Target, a DUF1018 domain-containing protein from Phnomibacter: MATPPQKIDVILDILRITVRTFPHSPFAASLLQQYQERGFLTRKQLEGLMHKASKVHNMPEGKLATLQAIIQKMPVRQKSEAPVSAPIHEESLPVRIVIASILEKYPAHKRVLLFKAKYDTHTPLTKLELDELLRFYKLLVLKDSKP

Starting minibinder: SNNDEEIIAIAIFLLELQIKVRNGAGYDEIKSFANRIIRYLRRQGDDDDADDVSLEIKATDDADDLASFLMRLLRRKLRRLLS

In silico complex, binder last:
Amino acid sequence: MATPPQKIDVILDILRITVRTFPHSPFAASLLQQYQERGFLTRKQLEGLMHKASKVHNMPEGKLATLQAIIQKMPVRQKSEAPVSAPIHEESLPVRIVIASILEKYPAHKRVLLFKAKYDTHTPLTKLELDELLRFYKLLVLKDSKP
Amino acid sequence: SNNDEEIIAIAIFLLELQIKVRNGAGYDEIKSFANRIIRYLRRQGDDDDADDVSLEIKATDDADDLASFLMRLLRRKLRRLLS
């Protein structure tokens, strides 16, 4: 058995309870992930955690008081390390959804069919092509949806 | 259907965000985009998610951190809608 830490991690306890209570909260999940990766949260992040945790019915009042005390001892600003992000620019699913939406209304649209062919051969769209696809959606689907 | 309209709306937000990140959008531009997402979420009745975006805006002053948060939120919502 590994030697446990000598002190109780109140921040981690509050994070676990909060995520358990709000399992679909992206804010709570992000704080837990960042805390597990870096071992700390910024003052502003802890203030946000305090706000979210205060909505948990069974949150021990002592834990919230301890969190408040931790926040008051912190410097006003603390630079955090950026978390490791998923690749933002490699999402094919949103592209496929938008292409399909346009082609459902305009199945013979040559430029969008070209984008579909690129997607079907696993060739990602360029930045300019993504801009163009978004413009086509706005022009052809949004403007045409209501006369 | 309403589910299809929501799927498309989330996909459009993801594409817009991807383009903004590739263009090097600063914090104020990403925050303005986040406020558009908040308004959409409140129209859909997703007040808990809208509140979470509001908390994240207050918790960070870094464009990359805010954009990464928005990507994770939107991707999670999209996956849930498609499941």
């Amino acid at each position: 058995m590994a030697t446990p830490p000598q002190k109780i991690d109140v921040i981690l306890d509050i994070l676990r309870i909060t995520v358990r209570t709000f399992p679909h909260s992206p804010f709570a999940a992000s704080l837990l992930q960042q805390y597990q990766e870096r071992g700390f949260l910024t003052r502003k992040q802890l203030e946000g955690l305090m706000h979210k945790a205060s909505k948990v019915h069974n949150m021990p009042e002592g834990k919230l008081a301890t969190l408040q005390a931790i926040i008051q001892k912190m410097p006003v600003r603390q630079k955090s390390e950026a978390p490791v992000s998923a690749p933002i620019h490699e999402e094919s699913l949103p592209v496929r959804i938008v292409i399909a939406s346009i082609l459902e209304k305009y199945p013979a649209h040559k430029r969008v069919l070209l984008f579909k062919a690129k997607y079907d051969t696993h060739t990602p769209l360029t930045k300019l092509e993504l801009d163009e696809l978004l413009r086509f959606y706005k022009l052809l689907v949004l403007k045409d949806s209501k006369p | 259907s309403n589910n299809d309209e929501e799927i498309i709306a989330i996909a459009i937000f993801l594409l817009e965000l991807q383009i903004k990140v590739r263009n090097g959008a600063g914090y104020d531009e990403i925050k303005s985009f986040a406020n558009r997402i908040i308004r959409y979420l409140r129209r859909q009745g997703d007040d808990d998610d809208a509140d979470d975006v509001s908390l994240e805006i207050k918790a960070t002053d870094d464009a990359d951190d805010l954009a990464s948060f928005l990507m994770r939120l939107l991707r999670r919502k999209l996956r849930r809608l498609l499941s």

All structures and binding effects described here are computed predictions, not measurements.

## Step 1: positions 75 and 80

The binder takes two substitutions in helix 4, R to H at position 75 and R to A at position 80. R75 forms a salt bridge with target E91, and R80 hydrogen-bonds to target H24. The variant's predicted binding is on par with that of the starting sequence, which remains the working design. H75 rests against target P94, while A80 makes no lasting contact. Both arginine interactions seem dispensable, although the new contacts may offset their loss.

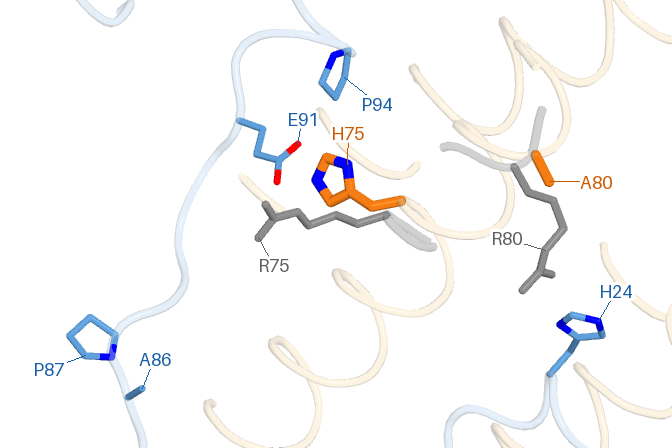
R to H at position 75 and R to A at position 80 near target H24, E91 and P94, with old side chains gray, new ones orange and target residues blue. Here and below, any dashes link polar atoms that lie close in one sampled model; some don't hold up in repeat predictions, and the text doesn't count them.

## Step 2: positions 16 and 69

The substitutions are E to D at position 16 and F to M at position 69. In helix 1, E16 touches target L134 and pairs with K138; in helix 4, F69 lies against target P26, F27 and S30. Swapped into the working design, they impair predicted binding and are dropped. The variant cannot be placed reliably on the target. A shorter acid may fall short of the lysine, or methionine may replace the ring poorly.

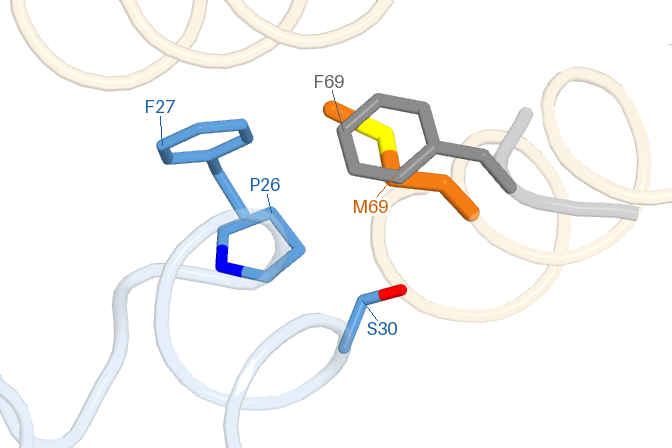
F to M at position 69, with target P26, F27 and S30.

## Step 3: positions 56 and 72

Next come E to R at position 56, which grazes target F27 from helix 3, and R to K at position 72, which hydrogen-bonds to target S30. They leave the binder's predicted hold looser, and neither is kept. No dependable complex emerges, so the charge reversal and the loss of arginine's hydrogen-bonding reach are both only possible causes.

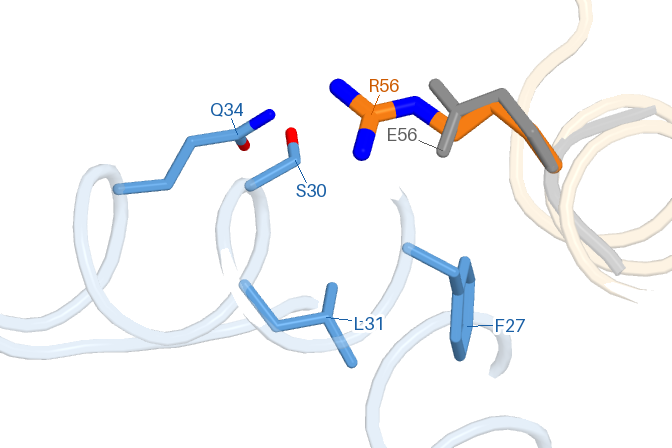
E to R at position 56, overlaid on the earlier design's pose, with target F27, S30, L31 and Q34.

## Step 4: positions 11 and 71

This step pairs A to L at position 11 with M to Q at position 71. A11 faces target P94 and I97, and M71 touches target I88. Given both, the binder is expected to bind worse, so the working design stands. The placement is too uncertain to tell whether added bulk at 11 or added polarity at 71 is responsible.

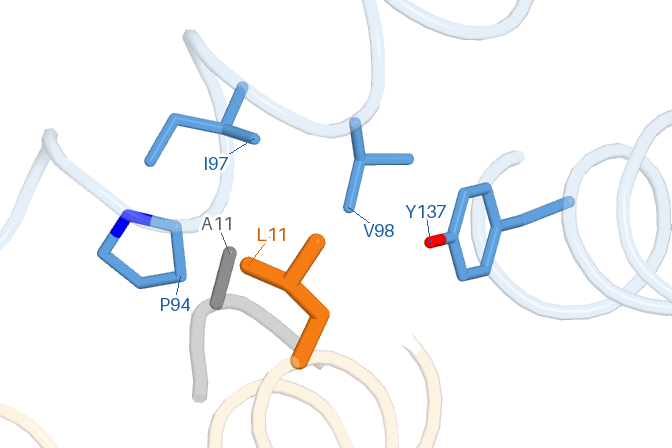
A to L at position 11, with target P94, I97, V98 and Y137.

## Step 5: positions 11 and 18

A to L at position 11, beside target P94 and I97, is now examined with Q to M at position 18, which only brushes target E90 and L130. Predicted binding is enhanced, and this becomes the working design. L11 extends its contacts to target V98 and Y137, and M18 meets target V95 and L130. Both plausibly bury more of a hydrophobic surface. Since leucine can be accommodated, suspicion for step 4 shifts toward binder Q71, unless L11 needs M18 alongside it.

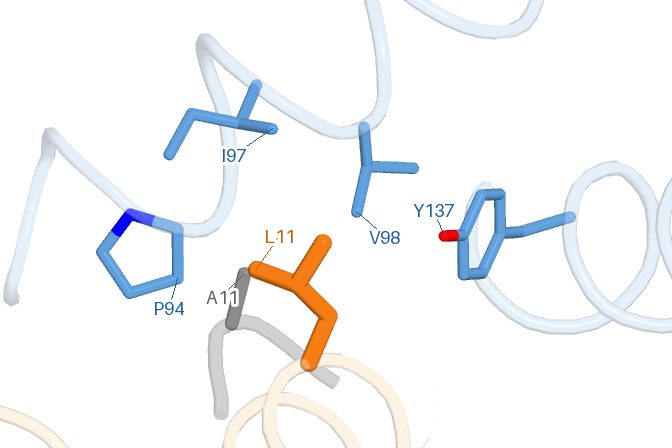
A to L at position 11, with target P94, I97, V98 and Y137.

## Step 6: positions 18 and 21

Helix 1 receives M to H at position 18, which contacts target V95 and L130, and V to L at position 21, which contacts target I88. In the prediction, this sequence binds far more loosely, and it is set aside. Its position on the target is unresolved. A polar ring may suit the hydrophobic site at 18 poorly, though crowding by L21 is also possible.

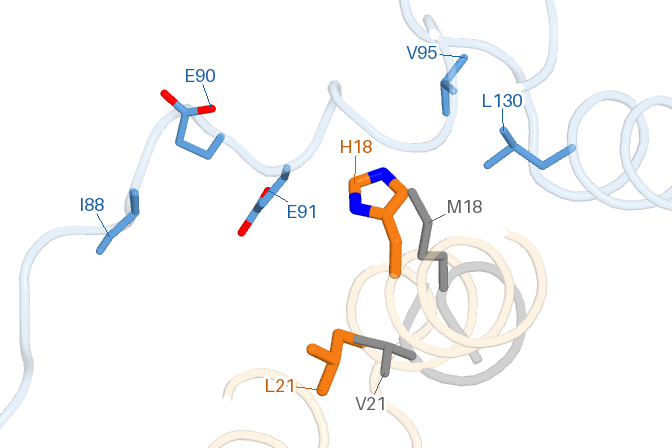
M to H at position 18 and V to L at position 21, with target I88, V95 and L130.

## Step 7: positions 19 and 64

The substitutions are I to M at position 19 and D to E at position 64. I19 sits against target L130, D131 and L134, while D64 skims target I88. The variant's computed binding is much weaker than the working design's, and it is discarded. There is no trustworthy complex to inspect, but the more extensive contacts of I19 suggest that its branched shape matters.

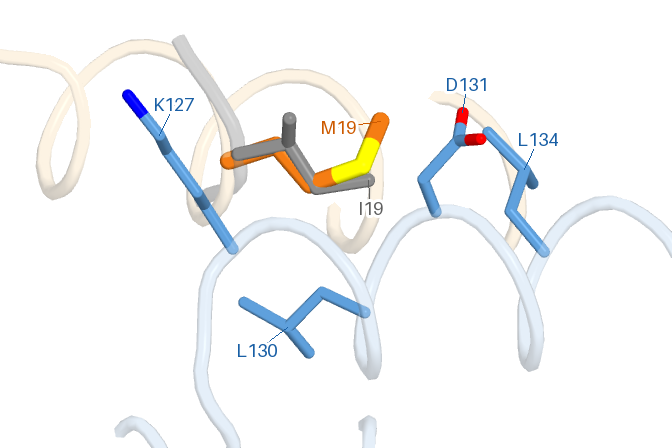
I to M at position 19, with target K127, L130, D131 and L134.

## Step 8: positions 18 and 55

M to V at position 18, by target V95 and L130, accompanies L to W at position 55, by target F27, H51 and K52. Together they severely impair predicted binding and are not retained. V18 touches only target E91. W55 keeps target F27 and H51 but trades K52 for E47 and G48, and binder D52 loses its packing with target S25. Valine may be too short, and tryptophan large enough to disturb its neighbours.

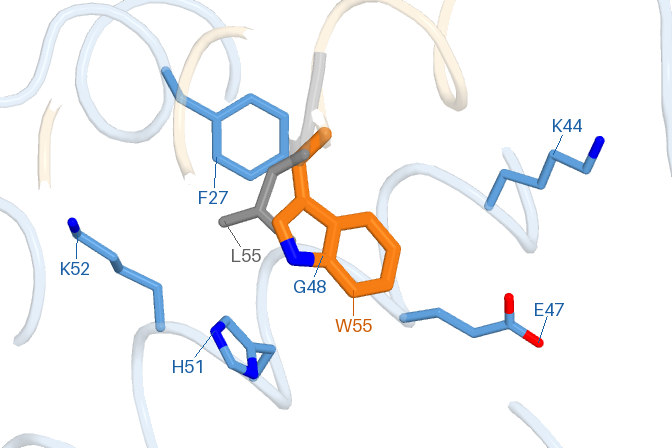
L to W at position 55, with target F27, E47, G48, H51 and K52.

## Step 9: positions 51, 75 and 76

This step combines D to E at position 51, R to V at position 75 and R to Q at position 76. D51 and R75 form salt bridges with target K55 and E91 respectively, and R76 hydrogen-bonds to the backbone of target H24. The predicted hold becomes tighter, and all three enter the working design. E51 pairs with target K52 as well as K55 and hydrogen-bonds to H51. V75 still touches target E91, while Q76 makes only glancing contacts. Glutamate's longer reach may help, but so may shedding positive charge against a lysine-rich target.

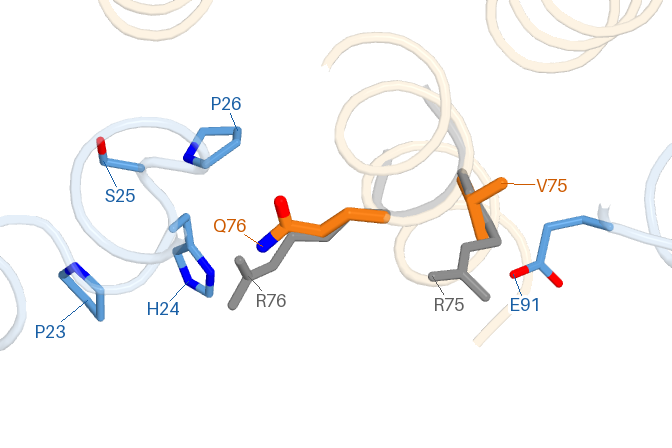
R to Q at position 76 and R to V at position 75, with target H24, P26 and E91.

## Step 10: positions 59 and 75

The binder takes A to L at position 59, which touches target Q45, and V to A at position 75, which touches target E91. It is expected to bind far worse, and both are dropped. L59 meets target G48 instead, A75 keeps its partner, and binder L11 and I12 lose packing with target Y137 and K138. Extra bulk at 59 may push the binder out of register, though A75 cannot be cleared.

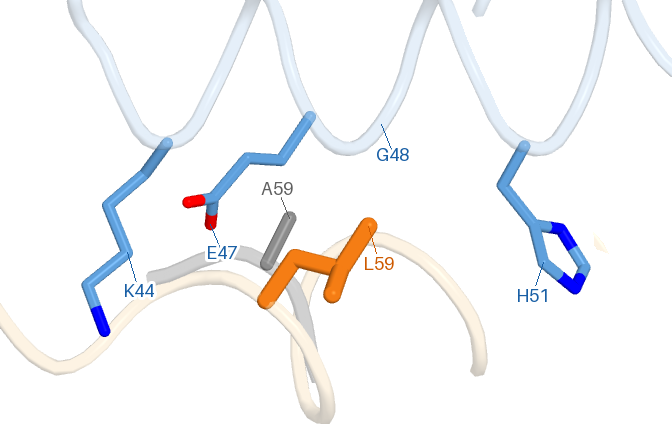
A to L at position 59, with the old binder overlaid on the new pose, near target K44, E47, G48 and H51.

## Step 11: positions 18 and 78

Here M to R at position 18 is examined with L to M at position 78. M18 now lies against target E91 and P94, and L78 against target L93. Predicted binding is greatly diminished, so the working design stands. R18 hydrogen-bonds to target S92 and the backbone of E91, M78 loses steady contact, and the binder shifts, giving up some helix 1 packing with target I97, Y137 and V141. The new polar bonds apparently do not repay the lost hydrophobic contact.

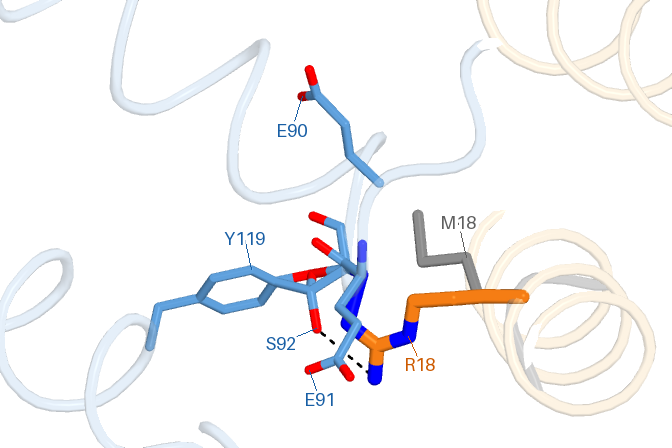
M to R at position 18, with the old binder overlaid on the new pose, near target E90, E91 and S92.

## Step 12: positions 16, 55 and 67

The substitutions are E to L at position 16, L to E at position 55 and A to E at position 67. E16 pairs with target K138, L55 contacts target F27, H51 and K52, and A67 has no regular partner. This sequence is modelled as binding far more loosely and is rejected. No reliable binding mode is found. Removing a salt bridge and putting a charge beside target F27 are both plausible costs.

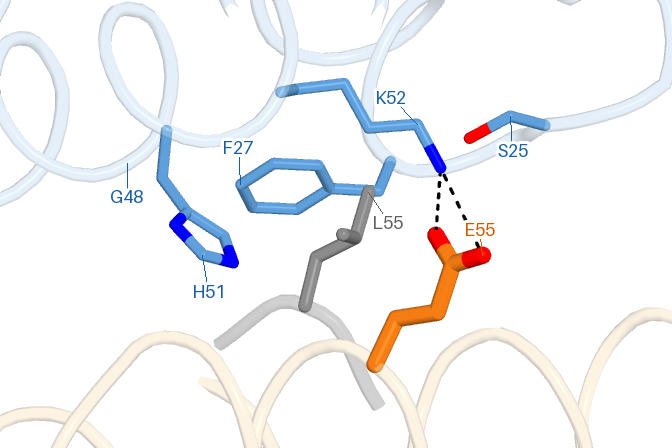
L to E at position 55, with target F27, H51 and K52.

## Step 13: positions 12 and 80

I to F at position 12 comes with R to S at position 80. I12 nestles against target L134, Y137 and K138, and R80 touches target H24. The variant's predicted binding is much weaker, and neither is kept. F12 loses target Y137, S80 makes no lasting contact, and binder E16 loses its salt bridge to target K138. Because a variant lacking R80 is tolerated in step 1, the bulky ring is the likelier cause.

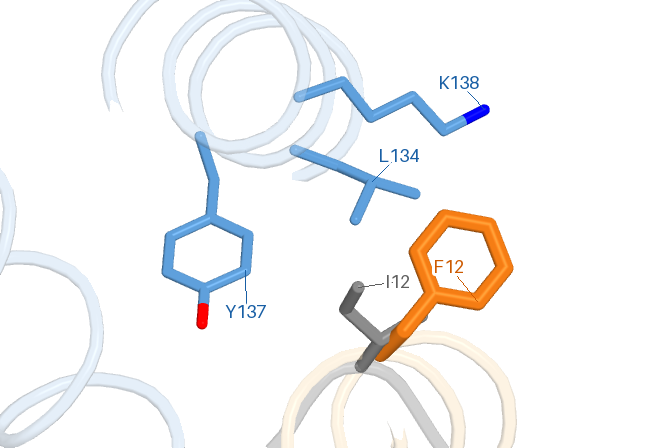
I to F at position 12, with target L134, Y137 and K138.

## Step 14: positions 14 and 51

This step makes L to F at position 14, against target P94, and E to Y at position 51, which bonds with target H51, K52 and K55. The pair leaves predicted binding essentially unaltered and is not adopted. F14 still touches target P94, while Y51 only leans on target K55. The polar network at 51 therefore looks replaceable, unless aromatic packing compensates, which cautions against crediting E51 alone for step 9.

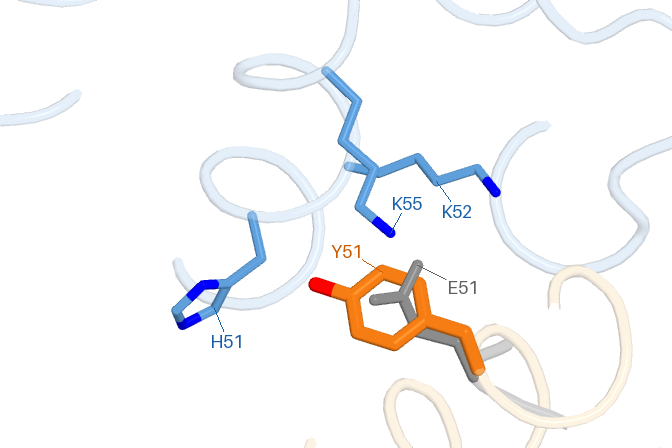
E to Y at position 51, with target H51, K52 and K55.

## Step 15: positions 58 and 65

Next are K to N at position 58 and D to E at position 65, which lightly touch target K44 and V84 respectively. They tighten the predicted hold and join the working design. N58 still grazes target K44, and E65 brushes target Q34, Q45 and P83. Such faint contacts do not explain the gain, although removing a lysine near K44 could ease repulsion.

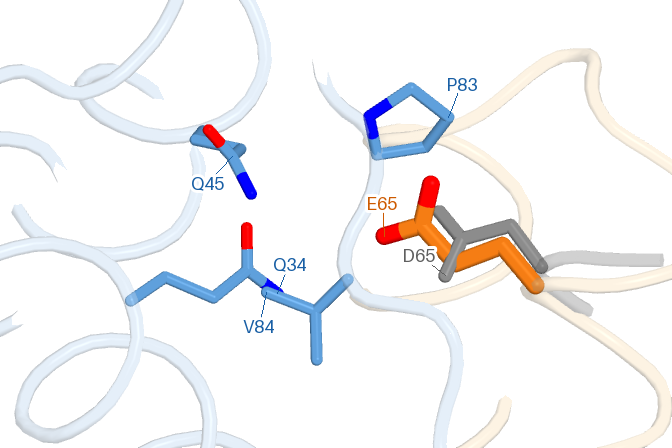
D to E at position 65, with target Q34, Q45, P83 and V84.

## Step 16: positions 36 and 68

The binder takes R to S at position 36, in helix 2 with no steady target partner, and S to A at position 68, which skims target I88. It is expected to bind about the same, so the working design stays. S36 likewise has no partner, and A68 just reaches target A86 and P87. Both positions appear peripheral.

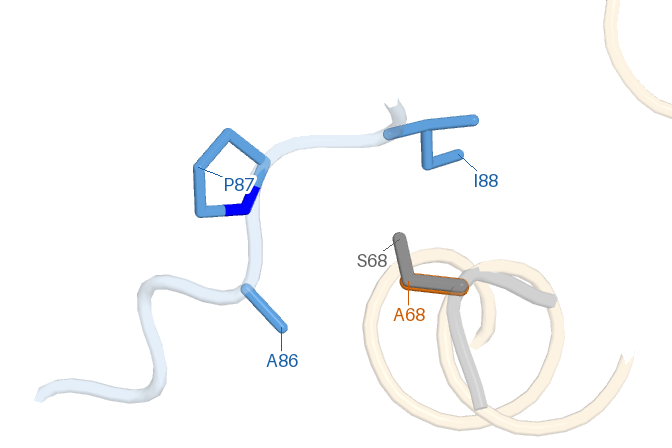
S to A at position 68, with target A86, P87 and I88.

## Step 17: positions 55 and 73

Here L to Y at position 55, against target F27, H51 and K52, is examined with L to F at position 73, against target P26. Predicted binding is diminished, and both are dropped. The rings keep the same partners, but binder E51 loses its hydrogen bond to target H51, and binder M18 its contact with target E91. Larger side chains may nudge the interface without adding useful packing.

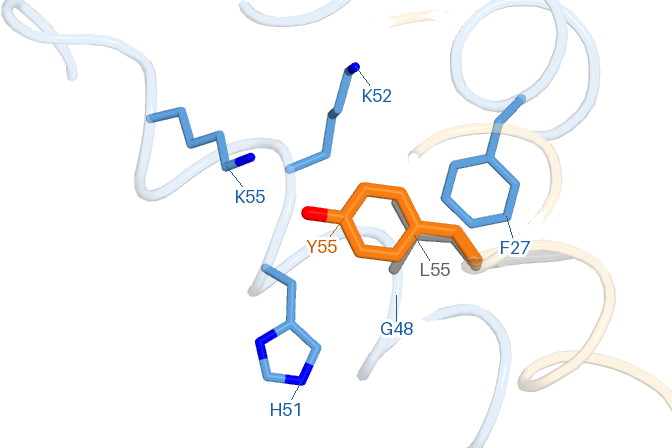
L to Y at position 55, with target F27, H51, K52 and K55.

## What the predictions favor

The best design comes from step 15 and carries the substitutions of steps 5, 9 and 15. Its modelled interface is confident, and its predicted binding is far better than that of the starting sequence.

Final design: SNNDEEIIAILIFLLELMIKVRNGAGYDEIKSFANRIIRYLRRQGDDDDAEDVSLEINATDDADELASFLMRLLVQKLRRLLS

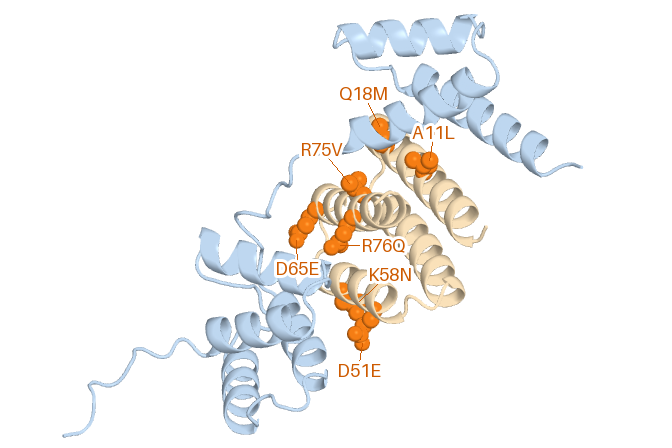
The final complex, with the target pale blue, the binder pale orange and side chains that differ from the start as orange spheres.

The predictions favor a binder that covers two regions, though substitutions made in groups leave individual roles inferred. At the first, binder helix 1 lays I8, L11, I12, L14, L15, M18 and I19 across target P94, V95, I97, V98, L130, L134, Y137 and V141. Aliphatic side chains suit this surface, notably leucine at 11, methionine at 18 and isoleucine at 12 and 19. Binder E16 adds a salt bridge to target K138, and binder L78 covers target L93.

At the second, binder L55, F69 and L73 gather around target P26 and F27, while binder D52 and E51 bond with target S25, H51, K52 and K55. The favored pattern is leucine at 55, a small residue at 59 and acids near the target's lysines, although tyrosine is tolerated at 51. The basic residues at binder positions 58, 75 and 76 appear unnecessary.

Variants predicted to bind worse suggest avoiding aromatic bulk at binder positions 12 and 55, a charge at 55, a larger residue at 59, polar or short replacements at 18, and the loss of glutamate at 16.